Engineer: The target is a DUF1934 domain-containing protein from Eubacteriales, with this sequence: MKKEIKIKIKGIHESPEGEIEPVEVIALGQMFDKDGFLCITYEEAIDEGDDGVVSRVSGNLLKIRDDQVEIIREGPAKSHMVFVQGETTTTYYYTMYGEMEMGIHTENINKVLTQNGFDLSIRYTLEMNQTFISKCNVGISVEMNS

The starting minibinder is: QAIRILSYAQYDLYLNILAGAIMFLMNKKAKSDKPLTEEDLDKIFEEFMEKYKDALEKLGISPKLIYNLMKRAFNQ

Co-folded model of the target and the binder:
């Protein structure tokens, strides 16, 4: 059974240079339980023409359980980020100059119930080929539409 | 500091540029018969910044961020 939800995702990146490059998504989506995970699907426009017509969208899947969160993005720029409480995960990342190892060191995953949904926060460190990039904070807010 | 809001598509491009800067430096190191100098780093940095000028400006990526990232990788 799928429930209609509103999702807001905000990512904040910090580096020694003190710069913050937030990422924000606000979308409507669907939430359901599957295989022991709380699952959320939502779409994000990734290409919009001059007339405001969206020509491409990214399909996204968020999978949540107590100690693990996965963010799976479909579309032209596919990615699969895995956050495991207190652990390091890796994925491969393709650039125009070759393949790189992206390291994700997850410090904390915290889920707090709210009046009409929940808030999820993830704190992690991002590295590329063992070179430190940033400390990251991702906040995810889910609100039920009923 | 400047605060910017990125979509995930723009975030993917952002990460690709940062990872690309590291790889650009490493490819230059691999092609060199001699250890690179700090003057070499400065030239490599300037070449990268010129090559990706439009994307860097569009995303608001600081030249200082790219330089310091390259320097971290250079000193590895």
């Amino acid at each position: 059974m799928k429930k209609e939800i509103k999702i807001k995702i905000k990512g904040i990146h910090e580096s020694p240079e003190g710069e913050i490059e937030p990422v924000e998504v606000i979308a409507l989506g669907q939430m359901f339980d599957k295989d022991g995970f709380l699952c959320i699907t939502y779409e994000e426009a990734i290409d919009e023409g001059d007339d405001g017509v969206v020509s491409r969208v990214s399909g996204n899947l968020l999978k949540i359980r107590d100690d693990q969160v996965e963010i799976i993005r479909e579309g032209p720029a596919k990615s699969h980020m895995v956050f495991v409480q207190g652990e390091t995960t890796t994925t491969y990342y393709y650039t125009m100059y070759g393949e790189m190892e992206m390291g994700i060191h997850t410090e904390n995953i915290n889920k707090v119930l709210t009046q009409n949904g929940f808030d999820l926060s993830i704190r992690y460190t991002l590295e590329m080929n063992q070179t430190f990039i940033s400390k990251c904070n991702v906040g995810i807010s889910v609100e039920m539409n009923s | 500091q400047a605060i910017r809001i990125l979509s995930y598509a723009q975030y993917d491009l952002y990460l690709n540029i940062l990872a690309g800067a590291i790889m650009f430096l490493m490819n230059k190191k691999a092609k060199s018969d001699k250890p690179l100098t700090e003057e070499d780093l400065d030239k490599i940095f300037e070449e990268f910044m010129e090559k990706y000028k439009d994307a860097l400006e569009k995303l608001g990526i600081s030249p200082k961020l790219i330089y310091n990232l390259m320097k971290r990788a250079f000193n590895q």

Analyst: Every structure and outcome here is a computed prediction, with no laboratory measurement behind it.

Engineer: Suppose D12T and R72P go into the binder. What happens to binding?

Analyst: Predicted binding decreases, so the starting sequence remains the working design. The binder's Asp12, in helix 1, forms a salt bridge with target Arg73, while its Arg72, in helix 3, pairs with target Glu17 and hydrogen-bonds to the backbone of target Phe132. The mutant has no reliable placement on the target. Both charges are gone and proline may distort helix 3, but this pair cannot separate those effects.

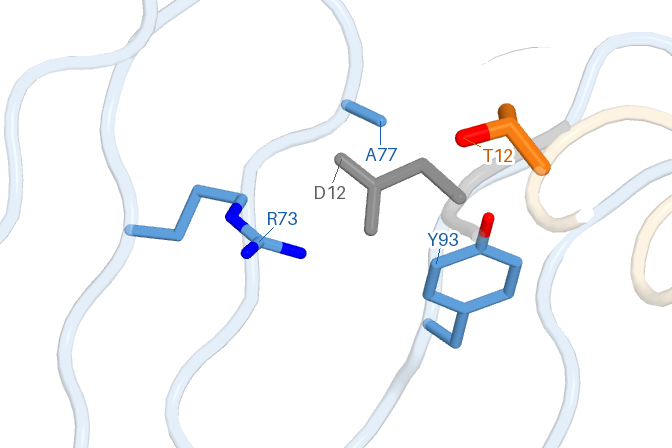
D12T beside target Arg73, Ala77 and Tyr93, with the old side chain gray, the new one orange and target residues blue. Throughout, dashed lines are the polar contacts of just the one model drawn; only those that persist from model to model count as bonds in the text.

Engineer: Would one expect the mutant with R72K and Q76L to bind differently from the working design?

Analyst: Yes, far weaker binding is predicted. Lysine keeps the charge of binder Arg72 but lacks its broad hydrogen-bonding group. Leucine removes the amide of the binder's terminal Gln76, a residue that hydrogen-bonds to target Thr131 and the backbone of target Gln130. The new pose is uncertain, so the loss of these polar links is only a plausible cause.

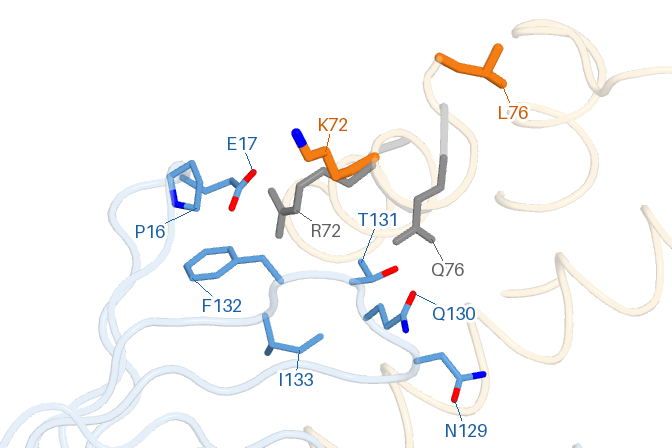
R72K and Q76L laid onto the earlier design's pose, near target Glu17, Gln130, Thr131 and Phe132.

Engineer: Good or bad for binding: L69E with R72D?

Analyst: Very bad, by the prediction. Binder Leu69 rests against target Ile133, and glutamate would bring a charge to that hydrophobic contact. Aspartate at position 72 would face target Glu17 with a like charge, turning attraction into repulsion. Either could explain the drop, though no dependable pose emerges to show it.

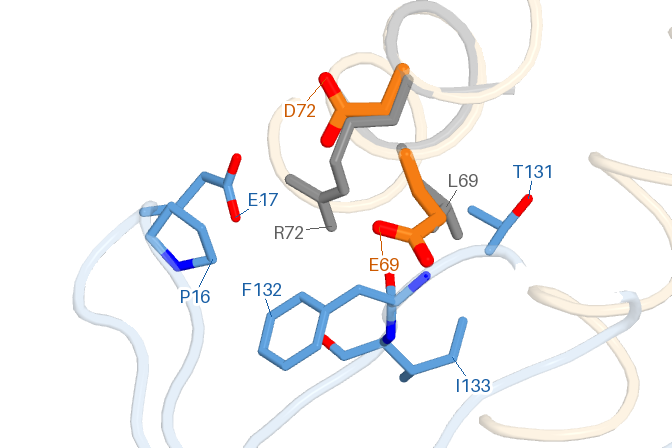
R72D and L69E laid onto the earlier design's pose, near target Glu17, Phe132 and Ile133.

Engineer: If you tried I22Y and L65Y in the binder, what outcome would you anticipate?

Analyst: A decline in predicted binding. Binder Ile22, in helix 1, sits against target Met100 and Thr131, whereas binder Leu65, in helix 3, only grazes target Glu17. A tyrosine ring may be too bulky for the packed site at 22, but the mutant cannot be placed with confidence and neither edit is isolated.

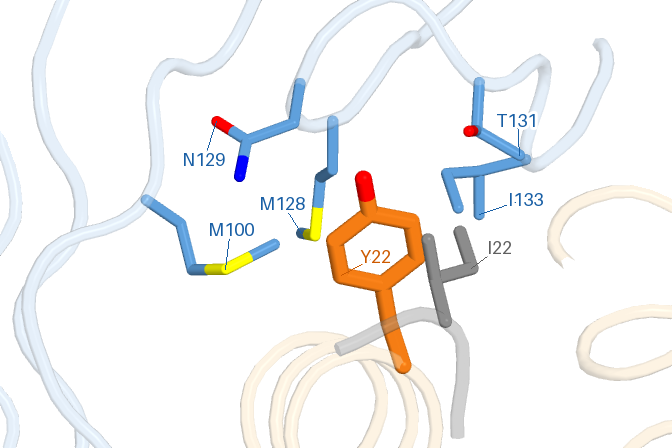
I22Y among target Met100, Met128, Thr131 and Ile133.

Engineer: Evaluate R4T with N16Q: better binder, worse binder, or equivalent?

Analyst: Equivalent, as modelled, so neither edit is kept. Position 4, in the binder's opening loop, only brushes the target with either side chain. Binder Gln16, like Asn16, hydrogen-bonds to target Tyr93 and the backbone of target Tyr94, and touches target Thr95. The longer amide seems able to do much the same job, although some binder contacts with target Met128 and Tyr97 drop away.

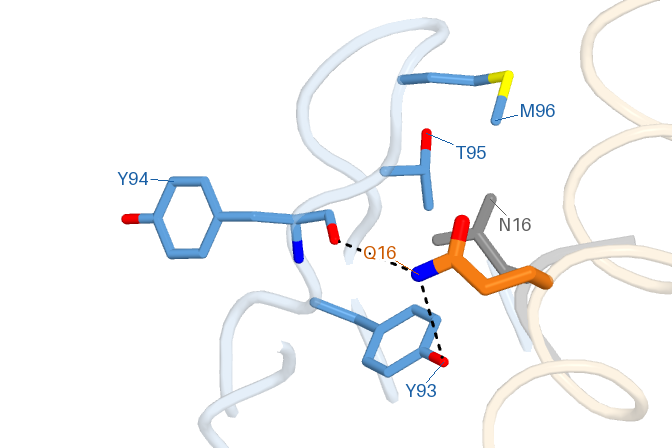
N16Q beside target Tyr93, Tyr94, Thr95 and Met96.

Engineer: Say A9E is introduced. What happens to binding?

Analyst: Computed binding stays put. Binder Ala9, early in helix 1, lies against target Ile46, and glutamate keeps that contact without finding a salt bridge. Elsewhere, binder Leu15 gains contact with target Met128, while binder Lys51 loses its hydrogen bond to target Tyr97. The working design keeps alanine.

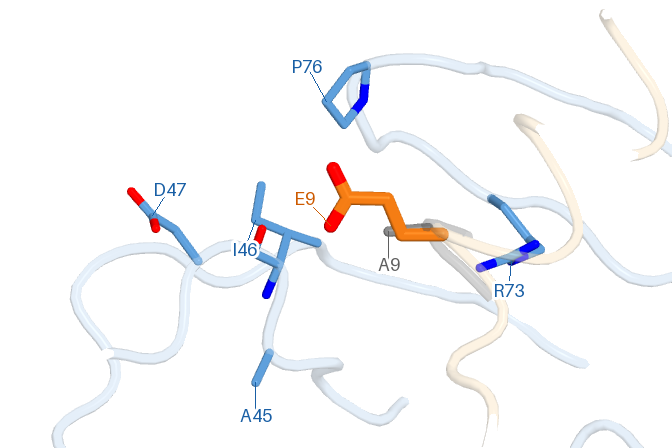
A9E near target Ile46, Asp47, Arg73 and Pro76.

Engineer: Would one anticipate a change in binding from A9D together with A19L?

Analyst: Yes, much weaker binding is predicted. Binder Ala9 touches target Ile46, and binder Ala19, further along helix 1, fits against target Tyr93 and Met128. There is no trustworthy pose for the mutant. Since position 9 has just tolerated an acid, the likelier problem is leucine needing more room than the site at 19 offers.

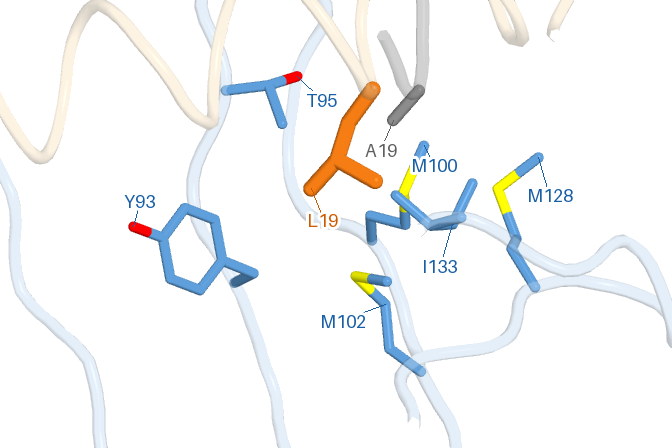
A19L among target Tyr93, Met100, Met102 and Met128.

Engineer: Good or bad for binding: D12P with L65V?

Analyst: Neither good nor bad in the prediction, and the working design stands. Binder Pro12 gives up the salt bridge to target Arg73 but still leans against it, and binder Val65 skims target Glu17 as leucine does. That salt bridge therefore looks dispensable here, which shifts suspicion for the first mutant toward R72P, although threonine and proline need not behave alike at 12.

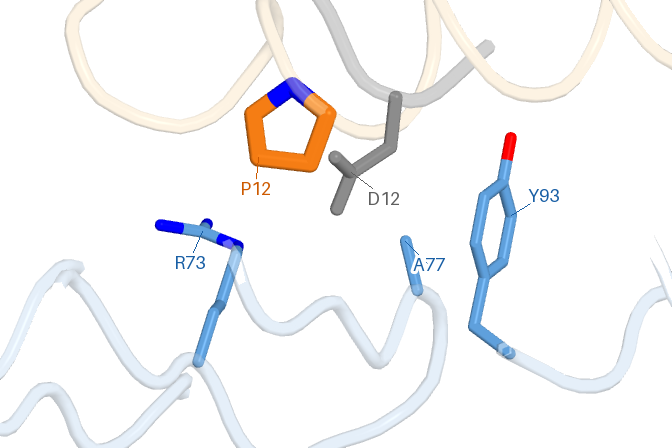
D12P beside target Arg73, Ala77 and Tyr93.

Engineer: If you tried A9D alone, what would you anticipate?

Analyst: Essentially no change in predicted binding, so it is not carried forward. Binder Asp9 still touches target Ile46, though hydrogen bonds from binder Tyr8 and Lys51 are lost. This points to A19L, alone or in combination, as the source of the earlier large drop, and suggests that position 19 needs to stay small.

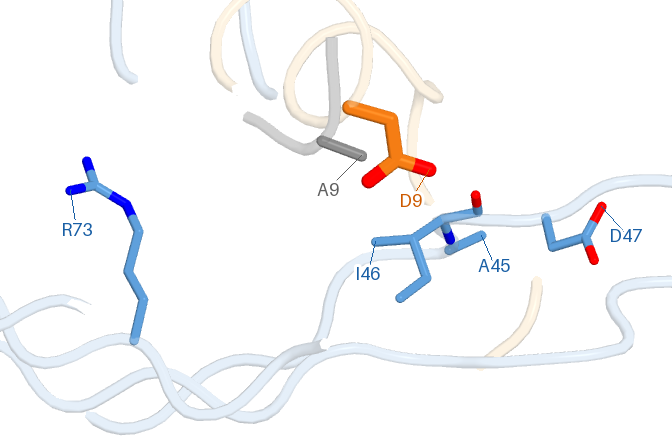
A9D near target Ala45, Ile46, Asp47 and Arg73.

Engineer: Evaluate Q1M: better, worse, or equivalent?

Analyst: Equivalent by computation, and not kept. The binder's Gln1 has no steady contact, and methionine only grazes target Gly18 and Glu19. A hydrophobic side chain at this loose end probably finds little to bury itself against.

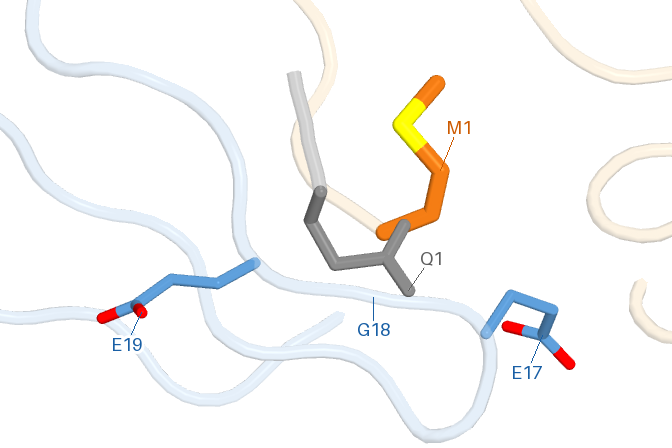
Q1M near target Glu17, Gly18 and Glu19.

Engineer: Suppose M23A is introduced. What happens to binding?

Analyst: Predicted binding increases greatly, and this mutant becomes the working design. Binder Met23, in helix 1, lies against target Tyr97 and Met100, and alanine keeps both contacts with only a methyl group. New packing appears along the helix: binder Leu13 meets target Pro76, binder Leu15 meets target Met128, and binder Asn16 meets target Ala77.

Hydrogen bonds from the binder's Asp12 backbone to target Tyr93 and from its Lys51 to target Tyr97 disappear. A reasonable inference is that methionine props the helix away from the target, and that trimming it lets the whole face settle.

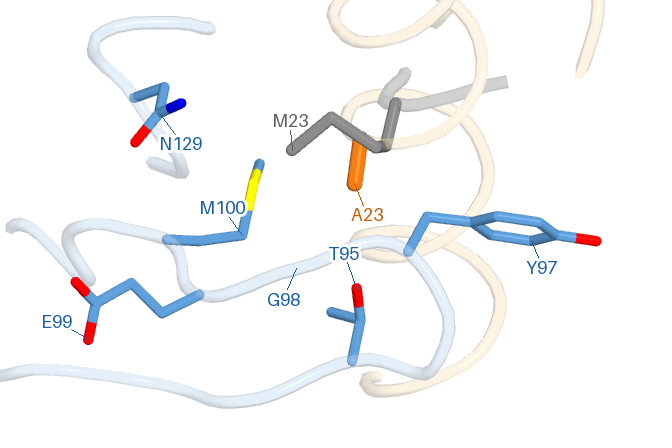
M23A beside target Thr95, Tyr97, Gly98 and Met100.

Engineer: Would one expect the mutant adding M49I and L65R to bind differently from this working design?

Analyst: No, comparable binding is predicted, and both edits are left out. Position 49, in binder helix 2, makes no steady target contact either way. Binder Leu65 now rests on target Glu17, whereas arginine reaches the target's Ser15, forms a salt bridge with its Glu19 and hydrogen-bonds to its Ile133 backbone. These attractive contacts bring no clear gain, perhaps because ordering a long, well-solvated side chain has a cost.

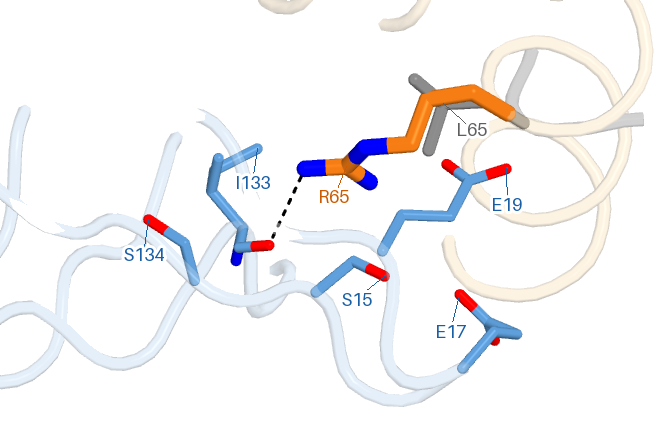
L65R near target Ser15, Glu17, Glu19 and Ile133.

Engineer: Good or bad for binding: Y8Q with Y52E?

Analyst: Good, according to the prediction, and both join M23A in the working design. Binder Tyr8, in helix 1, contacts the target's Ile9, Val23, Val25 and Arg73 and hydrogen-bonds to its Gly11 backbone. Glutamine retains only the packing with target Val25 and Arg73, plus the existing backbone hydrogen bond to target Glu44. In helix 2, binder Glu52 touches and hydrogen-bonds to target Tyr97 as tyrosine does, but no longer reaches target Met96.

Elsewhere, binder Ile5 gains target Pro22 and binder Tyr11 hydrogen-bonds to target His13, while binder Leu6 and Leu15 lose some packing. Slimmer side chains may ease the fit, but the contacts do not clearly explain the gain, and neither edit can take the credit alone.

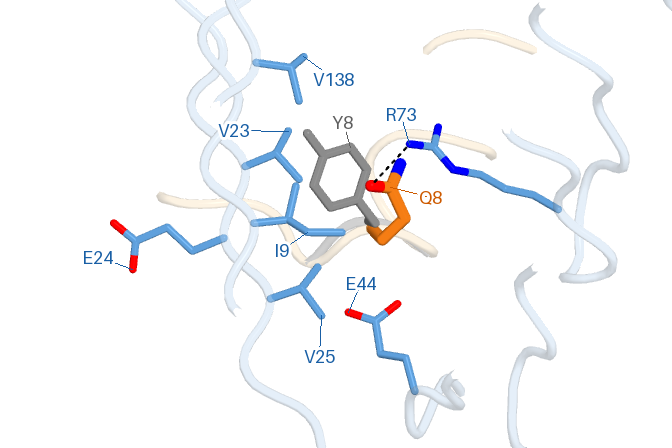
Y8Q among target Ile9, Val23, Val25, Glu44 and Arg73.

Engineer: If you tried L65R by itself on this design, what would you anticipate?

Analyst: Essentially no change in modelled binding, so leucine stays. Binder Leu65 only skims the target here, while arginine meets target Ser15 and hydrogen-bonds to the backbone of target Ile133. Meanwhile binder Arg72 loses its hydrogen bond to target Phe132 and picks up packing with target Thr131, so gains and losses may cancel.

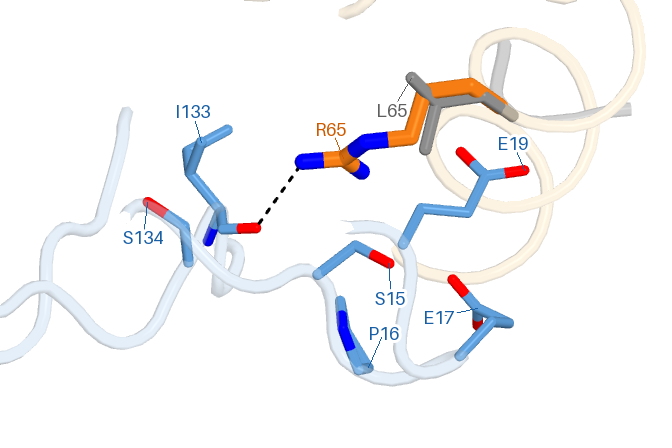
L65R beside target Ser15, Pro16, Glu17 and Ile133.

Engineer: Evaluate Y14R: better binder, worse binder, or equivalent?

Analyst: Predicted to be equivalent, and not adopted. Binder Tyr14, in helix 1, lies against target Glu21, and arginine turns that contact into a salt bridge. Water competes for charged groups, so the ion pair may be worth no more than the packing it replaces.

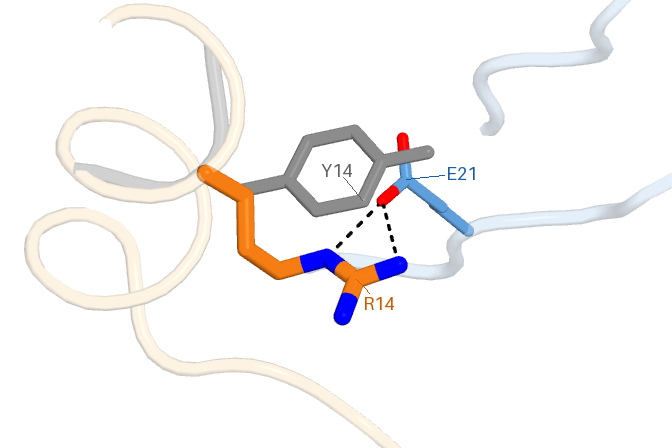
Y14R beside target Glu21.

Engineer: Say I5R and A9W go in together. What happens to binding?

Analyst: Computed binding holds level, and the working design is unchanged. In the binder's opening loop, Ile5 lies along target Pro22, Val23 and Glu24; arginine keeps only the last and forms a salt bridge with it. Binder Trp9 retains alanine's contacts, adds packing against target Glu44 and hydrogen-bonds to the backbone of target Ala45. With acids also tolerated there, position 9 appears roomy and undemanding.

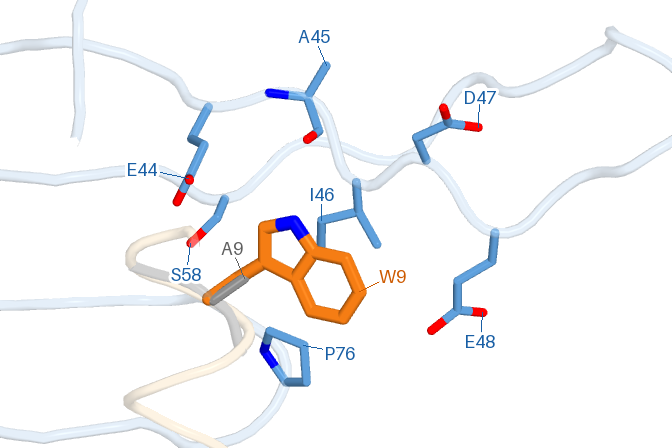
A9W among target Glu44, Ala45, Ile46 and Pro76.

Engineer: Would one anticipate the K29M mutant to bind any differently?

Analyst: No, similar binding is expected, and the edit is dropped. Neither lysine nor methionine at this position in binder helix 1 makes steady contact with the target, so removing the charge probably has little to act on.

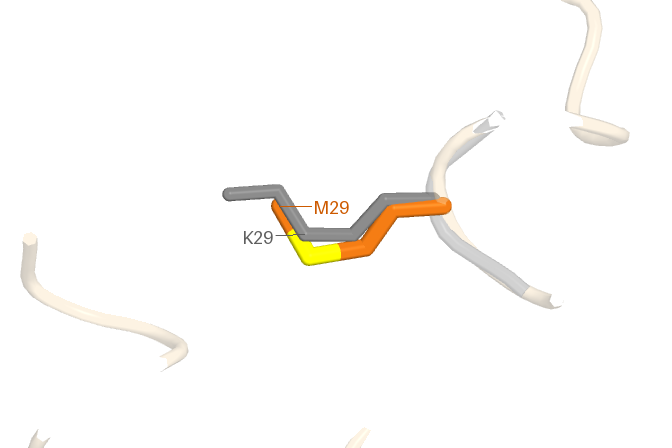
K29M, with no target residue close enough to be drawn.

Engineer: Which design comes out best overall?

Analyst: The one carrying Y8Q, M23A and Y52E, which has a confidently modelled interface and is predicted to bind far better than the start. Its sequence is: QAIRILSQAQYDLYLNILAGAIAFLMNKKAKSDKPLTEEDLDKIFEEFMEKEKDALEKLGISPKLIYNLMKRAFNQ

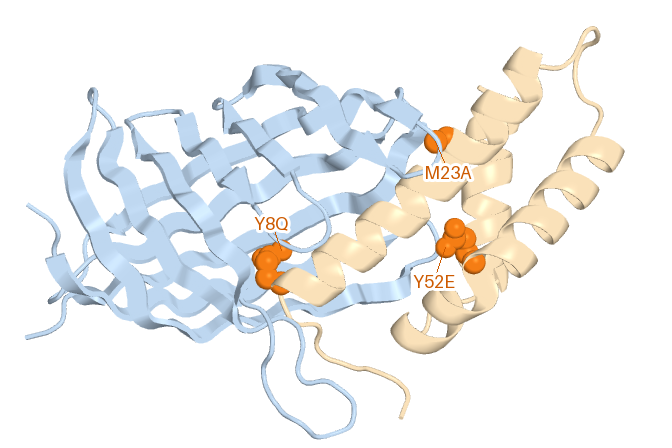
The whole final complex, with the target pale blue, the binder pale orange and the side chains that differ from the start as orange spheres.

Engineer: What does this target want from a binder?

Analyst: The predictions favor a close fit of helix 1 against the target's Tyr93, Tyr97, Met100 and Met128. That means alanine at binder positions 19 and 23, aliphatic side chains such as Leu15 and Ile22, and an amide at 16 to hydrogen-bond with the target's backbone. They also favor binder Gln8 and Glu52, taken as a pair, over tyrosines. The binder's opening loop adds backbone hydrogen bonds from Leu6 to target Pro22 and Glu24.

At the binder's other end, they favor keeping Leu69 against target Ile133, Arg72 paired with target Glu17, and Gln76 hydrogen-bonded to target Thr131. Every mutant replacing binder Arg72 is predicted to bind less well, although each carries a second edit.

The things to avoid appear to be extra bulk at binder positions 19, 22 and 23, and acids or proline on the contact face of helix 3. Positions 9 and 65 accept several side chains, but new salt bridges from positions 5, 14 or 65 bring no predicted benefit. The largest predicted gain comes from making a contact residue smaller.